# Side-chain replacements in an antibody Fv against an Acetobacterium acetyltransferase

The target was a GNAT family N-acetyltransferase from Acetobacterium.

Target sequence: MGDIMETIHEGKNKFYIGADEDDPIAQVNFSLENENKIVIEHVYVSRELREQGIGKILVEKMVDYAREEHKKITSRCSYADEILTKNKEYADIYEQQ

Starting Fv, numbered sequentially along each chain: VH: EVQLVQSGAEVKKPGASVKVSCKASGYTFTDHDMYWVRQAPGQGLEWIGEILFEYKDINFNEKFKSRATLTVDTSTSTAYLELSSLRSEDTAVYYCAREGKTIYWGQGTLVTVSS VL: DIQMTQSPSSLSASVGDRVTITCKASQNVYNFVAWFQQKPGKAPKGLIYSASKLQSGVPSRFSGSGSGTDFTLTISSLQPEDFATYYCQQVAGIPETFGQGTKVEIK

Predicted structure:
């Protein structure tokens, strides 16, 4: 039970928590604006998982992914934008829209 | 103590809009997310949507997404549900609810849609 | 949408009876289920969250159990104030759907 809730899986244009990609209990959805830029589209965390830092963990997973892929990251999601703007560690990779 | 006080009953004609308010007190308004539920006369409960403060997001039941708007005014600790293009089947009691380990509900707002 | 199916839709019971209401989810909802009580003309009142955890101020005669797809609300010794309609709600996914309700009536 705890392993499922803490294990982040890669899906199609997303990273997610849960046993099933189609019914995740938490996820971050993204798209590619171009070959060099990832756009965070949405972060969803189910009610029972809120206030536990899971959304932040998912945004951090997106940053790790973007760095591994040698891409920049931006966001259409206000939640992710706030996290990425707040922390100067992401200034090298985050392009505010 | 936590209280959610909703606006009064409304009578509307088909095609109109209604805006229901939900004033929160007894806690820090932005510490807890809110959702809206309706109940048609003699029927069960139907989830409309939620507004999330931490995630800065609004999620809807797809059934309502084209007609519903959820907003908040943090200066008055008030949440709003607006439902447009009303139909007779929208006649229901509309509830706001505060999420958390203890869930608090407003007293309900009857919206009657009739010609 | 995740469907929540309650059984029975209604029941008649006497004060002191043990009452069991079940709720089945159309897919895995983990332990992300809440239970509510509603009396006529009143807003719902929360009883149980996380399938089995009692909300503050709720009498200990109420209990919940289950995980995955099968959930149960139990009232160990029915009291006069417990005659009401009971709803389960899944909160694993949106829309956060409710069961159709179980009306508990006095026998």
């Amino acid at each position: 039970m705890g392993d499922i809730m803490e294990t982040i899986h890669e899906g199609k244009n997303k990273f997610y928590i849960g046993a099933d990609e189609d019914d995740p209990i938490a996820q971050v959805n993204f798209s590619l604006e171009n070959e060099n830029k990832i756009v965070i589209e949405h972060v969803y965390v189910s009610r029972e998982l809120r206030e536990q830092g899971i959304g932040k963990i998912l945004v951090e997973k997106m940053v790790d992914y973007a760095r591994e892929e040698h891409k920049k990251i931006t966001s259409r999601c206000s939640y992710a934008d706030e996290i990425l703007t707040k922390n100067k560690e992401y200034a090298d990779i985050y392009e505010q829209q | 103590e936590v209280q959610l006080v909703q606006s009064g009953a409304e009578v509307k004609k088909p095609g109109a809009s209604v805006k229901v308010s939900c004033k929160a007190s007894g806690y820090t308004f932005t510490d807890h997310d809110m959702y809206w539920v309706r109940q048609a006369p003699g029927q069960g409960l139907e989830w409309i949507g939620e507004i999330l403060f931490e995630y800065k997001d609004i999620n809807f039941n797809e059934k309502f997404k084209s007609r519903a708007t959820l907003t908040v005014d943090t200066s008055t600790s008030t949440a709003y549900l607006e439902l447009s293009s009303l139909r007779s089947e929208d006649t229901a009691v509309y509830y706001c609810a505060r999420e958390g380990k203890t869930i608090y509900w407003g007293q309900g707002t009857l919206v009657t849609v009739s010609s | 949408d995740i469907q929540m199916t309650q059984s029975p839709s209604s029941l008649s019971a006497s004060v002191g009876d043990r009452v069991t209401i079940t709720c089945k989810a159309s897919q895995n909802v983990y332990n992300f289920v809440a239970w509510f009580q509603q009396k006529p003309g009143k807003a719902p009142k929360g009883l149980i969250y996380s399938a089995s955890k009692l909300q503050s101020g709720v009498p200990s005669r109420f209990s919940g159990s289950g995980s995955g797809t099968d959930f149960t609300l139990t009232i160990s010794s029915l009291q006069p104030e417990d005659f009401a309609t009971y709803y389960c709600q899944q909160v694993a996914g949106i829309p956060e759907t409710f069961g159709q309700g179980t009306k508990v009536e006095i026998k």

All structures and binding effects here were computed, not measured.

## Trial 1: Light-chain A92N

Light-chain Ala92, in CDR-L3, only grazed target Pro24, Tyr44 and Ser46. With A92N, the binder was predicted to bind much as before.

The asparagine brushed target Asp23, Ile25, Tyr44 and Ser46 without finding a hydrogen-bond partner. New hydrogen bonds from heavy-chain Tyr35 and light-chain Gln89 to target Arg47 brought no evident benefit. The starting design remained the template, meaning the best design so far.

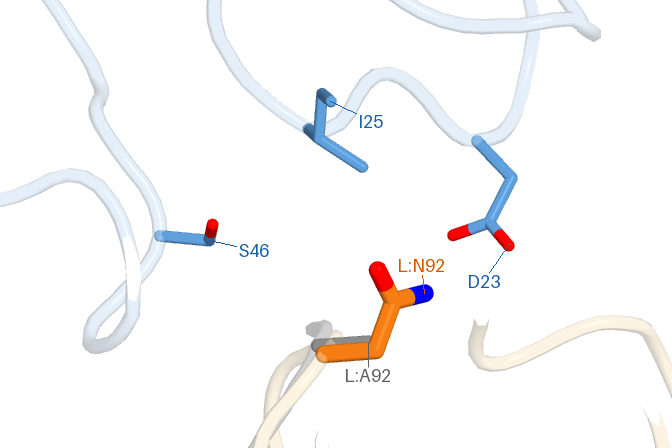
Light-chain A92N near target Asp23, Ile25 and Ser46, with the old side chain gray, the new one orange and target residues blue. Throughout, dashed lines are the polar contacts of just the one model drawn; the text counts only contacts that most of the models share.

## Trial 2: Heavy-chain Y35H/L52F/Y55L

Heavy-chain Tyr35, in CDR-H1, rested against target Arg47. In CDR-H2, Leu52 lay against target Arg50, while Tyr55 covered target Val43, Val45, Arg50, Gly55 and Tyr79 and hydrogen-bonded to the Gly55 backbone. Against the template, Y35H/L52F/Y55L came out weaker in the prediction.

His35 added a hydrogen bond to Arg47 and Phe52 reached Val45, but Leu55 kept only Val43 and Tyr79. Losing the broad ring at 55 may have been the cost, though the replacements were not separated.

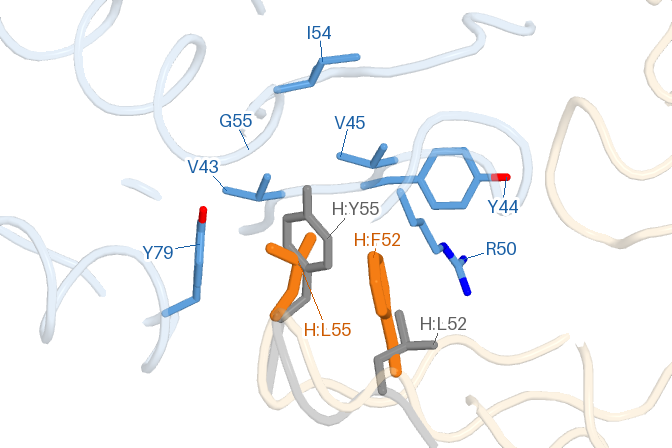
Heavy-chain Y55L and L52F with target Val43, Val45, Arg50, Gly55 and Tyr79.

## Trial 3: Heavy-chain D31N

Heavy-chain Asp31, in CDR-H1, made only glancing contact with target Glu51. Predicted binding strength for D31N seemed level with the template.

Asn31 was just as peripheral. Removing a negative charge near a glutamate can relieve repulsion, but these residues were probably too far apart for it to matter.

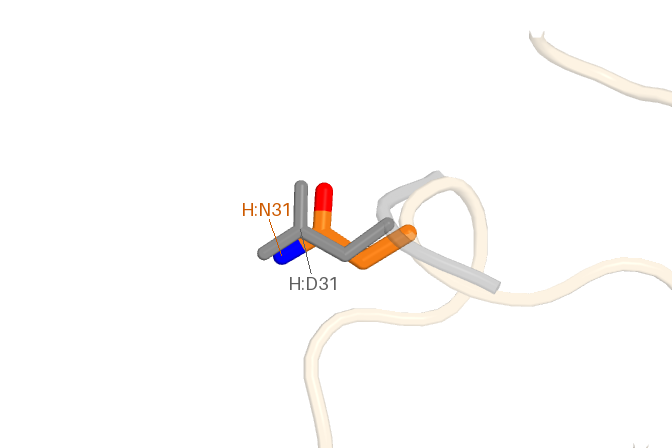
Heavy-chain D31N, with no target residue close enough to be drawn.

## Trial 4: Light-chain G93V

Light-chain Gly93, in CDR-L3, scarcely reached target Tyr44. G93V yielded a tighter predicted binder and became the template.

Val93 settled against Asp23 in a target loop, and light-chain Phe32 shifted from target Met5 to Met1. Valine probably supplied packing surface where glycine had none, and its restricted backbone may also have steadied CDR-L3.

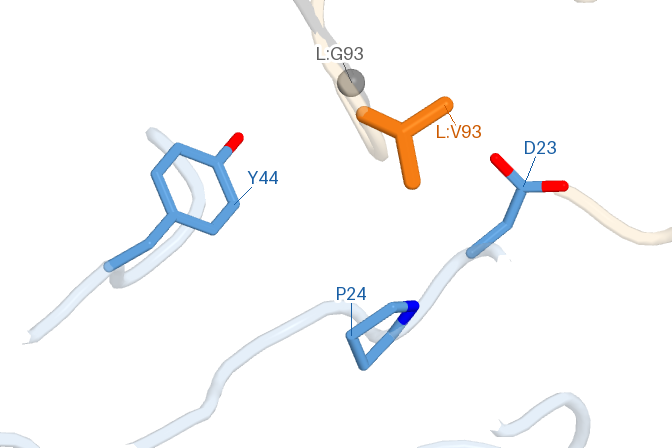
Light-chain G93V beside target Asp23, Pro24 and Tyr44.

## Trial 5: Heavy-chain Y55I/K56Q and light-chain Y30Q

Heavy-chain Tyr55 covered the patch around target Val43 and Tyr79, while neighboring Lys56 touched target Ser78 and formed a salt bridge with Glu82. Light-chain Tyr30, in CDR-L1, lay against target Met1, Ile4 and Ile25 and hydrogen-bonded to the Ala19 backbone. With all three replaced, the binder was expected to bind far less avidly.

The variant could not be placed reliably on the target. Removing two rings and a charge together plausibly weakened both chains' hold, but no single replacement could be blamed.

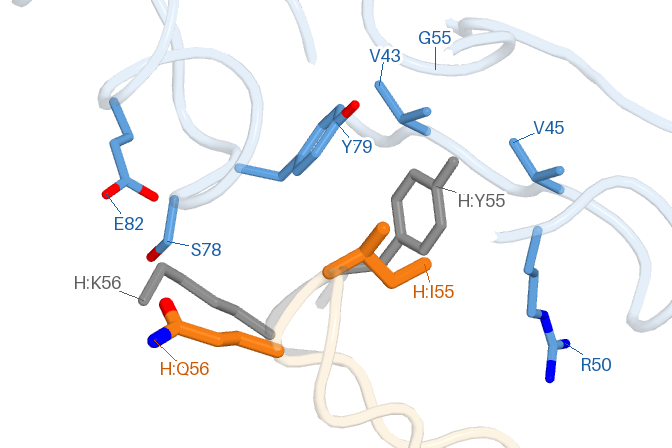
Heavy-chain Y55I/K56Q laid onto the template's pose, near target Val43, Val45, Arg50, Tyr79 and Glu82.

## Trial 6: Light-chain I94N

Light-chain Ile94, in CDR-L3, leaned on Tyr44 in a target strand. I94N and the template were computed to be about equivalent, so the template stayed.

Asn94 leaned on the same ring, suggesting that this contact did not require a hydrophobic side chain.

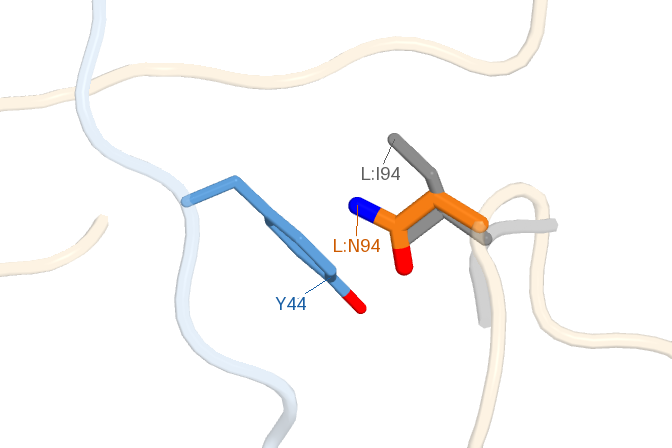
Light-chain I94N against target Tyr44.

## Trial 7: Heavy-chain E99D

Heavy-chain Glu99, in CDR-H3, lay against target Arg47 and formed salt bridges with it and Arg50. Modelled binding for E99D was roughly level with the template.

The shorter aspartate held Arg47 but lost Arg50. Heavy-chain Asp33 and Glu50 also paired with Arg50, which may have made that bridge dispensable.

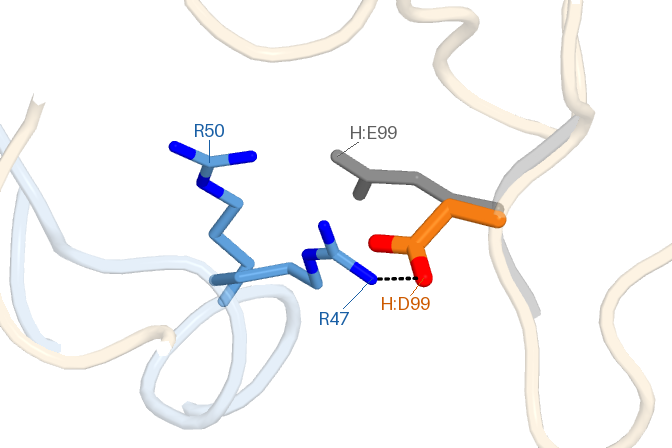
Heavy-chain E99D with target Arg47 and Arg50.

## Trial 8: Light-chain Y30F

Light-chain Tyr30 set its ring against target Met1, Ile4 and Ile25 and hydrogen-bonded to the Ala19 backbone. Y30F gave a looser binder in the prediction.

Phe30 kept Ile4 and Ile25 and touched target Gly18, but lost Met1 and the hydrogen bond. The tyrosine hydroxyl probably helped anchor the ring.

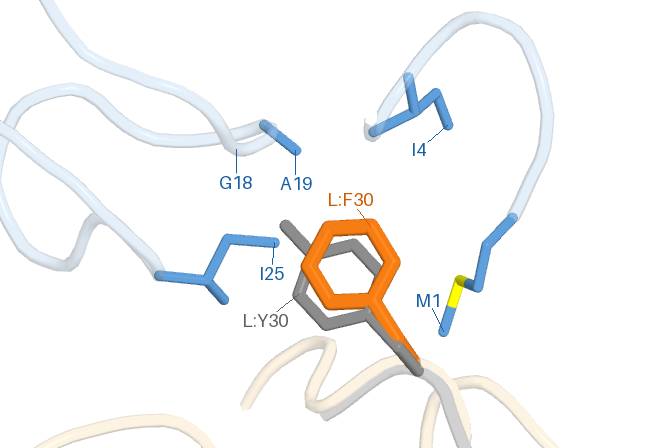
Light-chain Y30F among target Met1, Ile4, Gly18, Ala19 and Ile25.

## Trial 9: Light-chain V91I

Light-chain Val91, in CDR-L3, sat against Arg47 and Glu48 in a target helix. With V91I, the binder was predicted to bind less avidly.

Ile91 touched the same residues. Heavy-chain Tyr35 and light-chain Gln89 gained hydrogen bonds to Arg47, while light-chain Ser50 lost its backbone hydrogen bond to Glu48. The extra carbon may have crowded a snug site, though the contacts did not settle this.

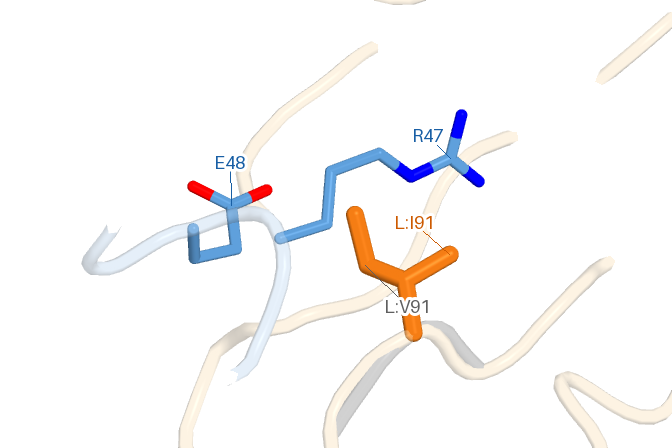
Light-chain V91I against target Arg47 and Glu48.

## Trial 10: Light-chain F32P

Light-chain Phe32, in CDR-L1, nestled among target Met1, Ile25, Glu48 and Leu49. Compared with the template, F32P was predicted to be far weaker.

No dependable complex emerged. Proline probably left this largely hydrophobic site unfilled and may also have distorted the loop.

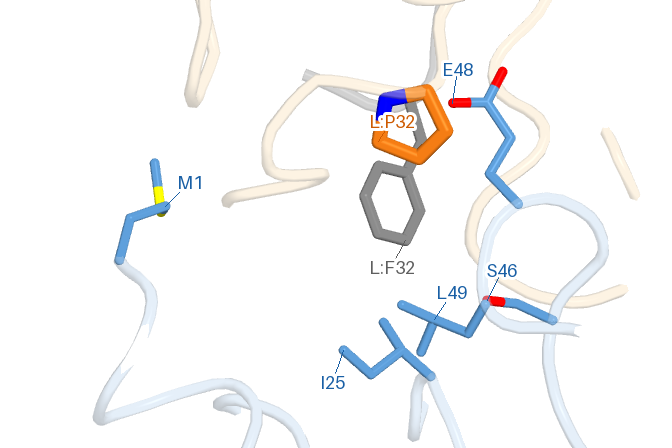
Light-chain F32P with target Met1, Ile25, Ser46, Glu48 and Leu49.

## Trial 11: Light-chain F32N

Here asparagine replaced light-chain Phe32, the ring between target Met1, Ile25, Glu48 and Leu49. Computed binding strength for F32N was far below the template's.

Again the binding mode was unresolved. Asparagine lacks proline's backbone constraint, so loss of the large nonpolar ring was the likelier shared cause.

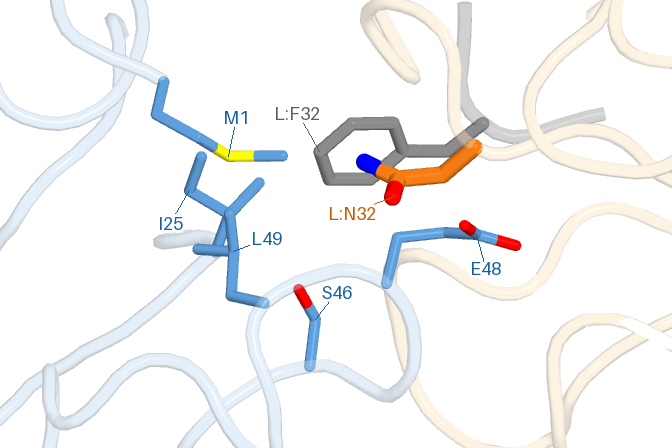
Light-chain F32N with target Met1, Ile25, Ser46, Glu48 and Leu49.

## Trial 12: Heavy-chain I103L

Heavy-chain Ile103, in CDR-H3, just skimmed target Arg47. I103L yielded a binder predicted to be about equivalent to the template.

Leu103 made no lasting contact with the target. Small shifts elsewhere, including heavy-chain Asp57 leaving target His42, had no clear net effect. This position probably contributed little directly.

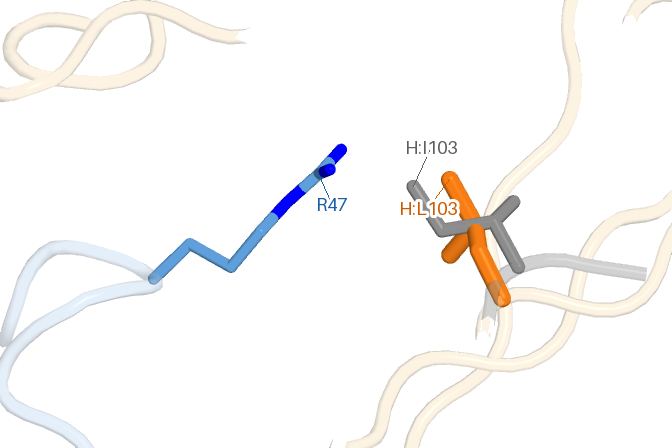
Heavy-chain I103L near target Arg47.

## Trial 13: Light-chain F32L

Leucine next took the place of light-chain Phe32, which touched target Met1, Ile25, Glu48 and Leu49. With F32L, the binder was expected to bind less avidly.

Leu32 retained Ile25 and Glu48 but missed Met1 and Leu49, and heavy-chain Glu99 lost its salt bridge to target Arg47. The setback was milder than with proline or asparagine, suggesting that hydrophobicity helped but the ring's reach was also needed.

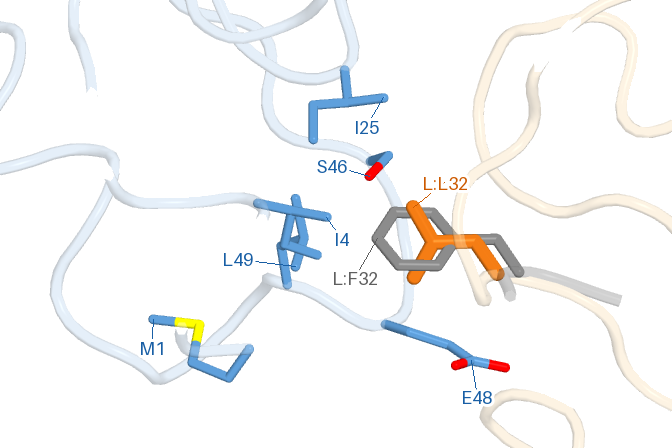
Light-chain F32L among target Met1, Ile4, Ile25, Glu48 and Leu49.

## Trial 14: Light-chain Y30Q

Light-chain Tyr30, with its contacts to target Met1, Ile4, Ala19 and Ile25, was now changed to glutamine alone. Against the template, Y30Q was modelled as weaker.

Gln30 only brushed Ile4 and Ile25, and light-chain Gln27 lost its hydrogen bond to target Asp23. Together with Y30F, this suggested that both ring and hydroxyl mattered. The drop was smaller than in trial 5, so the heavy-chain replacements there probably added to the damage.

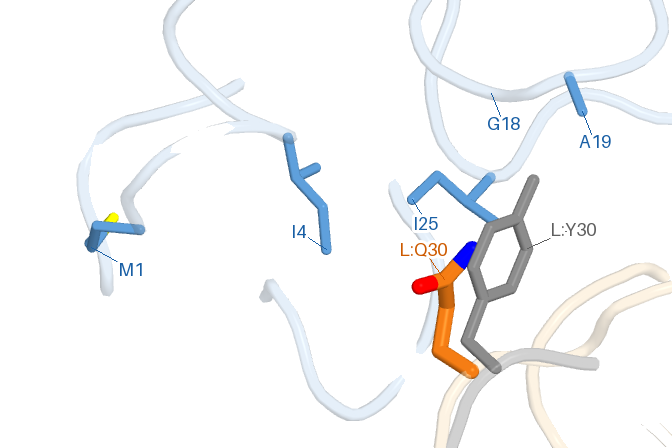
Light-chain Y30Q near target Met1, Ile4, Ala19 and Ile25.

## Trial 15: Heavy-chain Y55W/I58T and light-chain I94N

Heavy-chain Tyr55 spanned target Val43, Val45, Arg50, Gly55 and Tyr79, while Ile58, also in CDR-H2, had no persistent target contact. Light-chain Ile94 rested on target Tyr44. Predicted binding strength for this variant was higher than for the template, and all three replacements were carried forward.

Trp55 kept the patch except for Gly55 and its hydrogen bond, and Thr58 grazed target His42. Asn94 stayed against Tyr44 and added a backbone hydrogen bond to it. Heavy-chain Asn59 now touched Tyr44 and hydrogen-bonded to His42, while light-chain Asp1 gained a backbone hydrogen bond to target Asp23. On the other hand, heavy-chain Asp33 lost its salt bridge to Arg50, and Glu54 its hydrogen bond to target Glu51.

The broad indole and a closer fit along the target strand plausibly outweighed those losses. Since I94N alone had been neutral, the gain probably involved the heavy-chain replacements, but neither was tested separately.

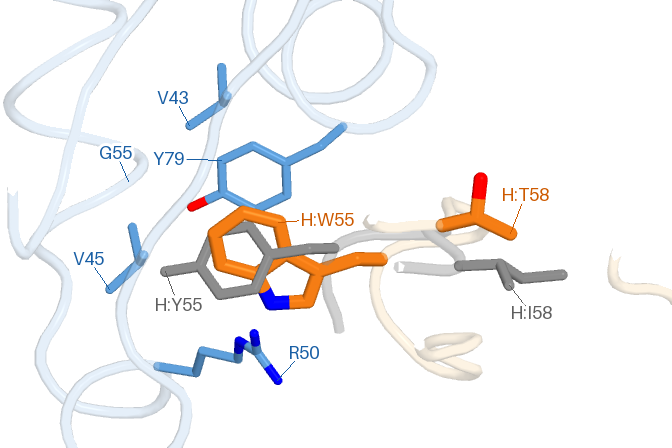
Heavy-chain Y55W/I58T with target Val43, Val45, Arg50, Gly55 and Tyr79.

## Trial 16: Heavy-chain L52W

Heavy-chain Leu52 lay along target Arg50. L52W produced a far looser predicted binder.

Trp52 touched more of the target, reaching Val43, Tyr44 and Val45 as well as Arg50, so the contacts alone did not explain the drop. It may have crowded the patch already occupied by heavy-chain Trp55.

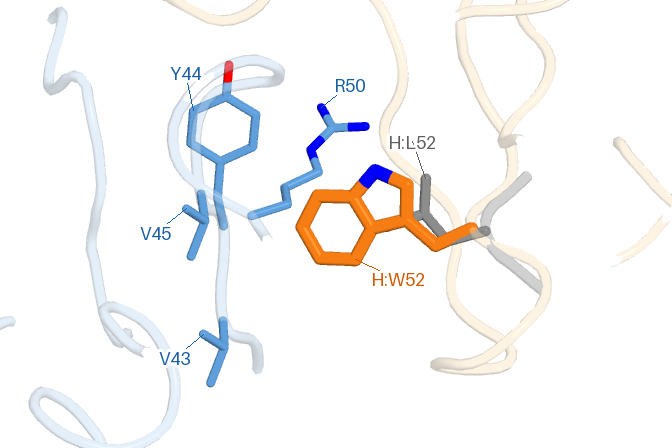
Heavy-chain L52W against target Val43, Tyr44, Val45 and Arg50.

## Trial 17: Heavy-chain Y35A/N59I and light-chain N94V

Heavy-chain Tyr35 supported target Arg47, and heavy-chain Asn59 hydrogen-bonded to target His42. Both Asn59 and light-chain Asn94 touched target Tyr44, the latter also through a backbone hydrogen bond. With these replacements, the binder was predicted to bind far less avidly.

Ala35 no longer reached the target. Ile59 and Val94 still touched Tyr44, but their predecessors' hydrogen bonds were gone, as was light-chain Ala92's backbone bond to target Ser46. Heavy-chain Asp33 regained its salt bridge to target Arg50. Lost support for Arg47 and lost polar contacts along the strand could each have contributed.

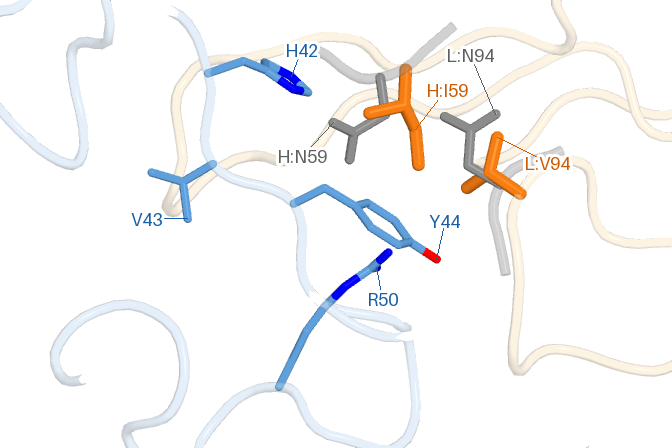
Heavy-chain N59I and light-chain N94V near target His42, Val43, Tyr44 and Arg50.

## The resulting design

The best design came from trial 15 and carried heavy-chain Y55W/I58T and light-chain G93V/I94N. It was predicted to bind far better than the starting Fv, with a confidently modelled interface.

Final sequence: VH: EVQLVQSGAEVKKPGASVKVSCKASGYTFTDHDMYWVRQAPGQGLEWIGEILFEWKDTNFNEKFKSRATLTVDTSTSTAYLELSSLRSEDTAVYYCAREGKTIYWGQGTLVTVSS VL: DIQMTQSPSSLSASVGDRVTITCKASQNVYNFVAWFQQKPGKAPKGLIYSASKLQSGVPSRFSGSGSGTDFTLTISSLQPEDFATYYCQQVAVNPETFGQGTKVEIK

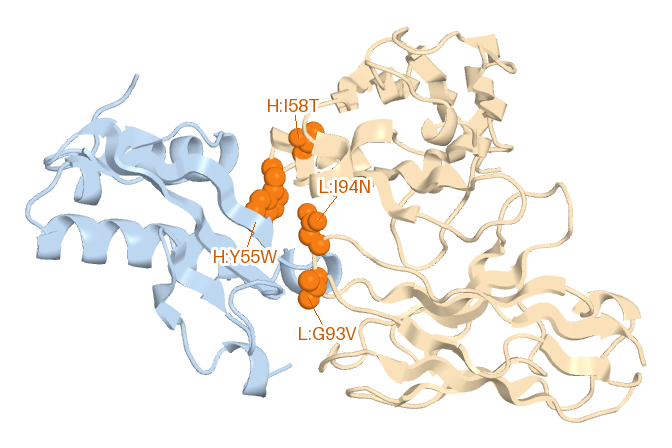
The final complex, with the target pale blue, the binder pale orange and side chains that differ from the start as orange spheres.

## What this target wants from a binder

The predictions favored aromatic side chains on two target patches. Around target Met1, Ile4, Ile25 and Leu49, light-chain Phe32 and Tyr30 outperformed every alternative tried. Over target Val43, Val45, Arg50 and Tyr79, the better designs had tyrosine or tryptophan at heavy-chain 55, although that position was only changed in combinations.

Target Arg47 and Arg50 were met by acids at light-chain 96 and heavy-chain 50 and 99, with aspartate tolerated at 99. Heavy-chain Tyr35 and Leu52 provided packing against these arginines. Valine was favored at light-chain 91, against target Arg47 and Glu48, and at light-chain 93, against target Asp23. Asparagines at heavy-chain 59 and light-chain 94 accompanied the best fit along target His42 and Tyr44, though their separate value was not established.

The predictions argued against shrinking the aromatic anchors, removing the light-chain Tyr30 hydroxyl, or adding bulk at light-chain 91 or heavy-chain 52. Modest changes at the margins, at heavy-chain 31 and 103 or light-chain 92, made little predicted difference.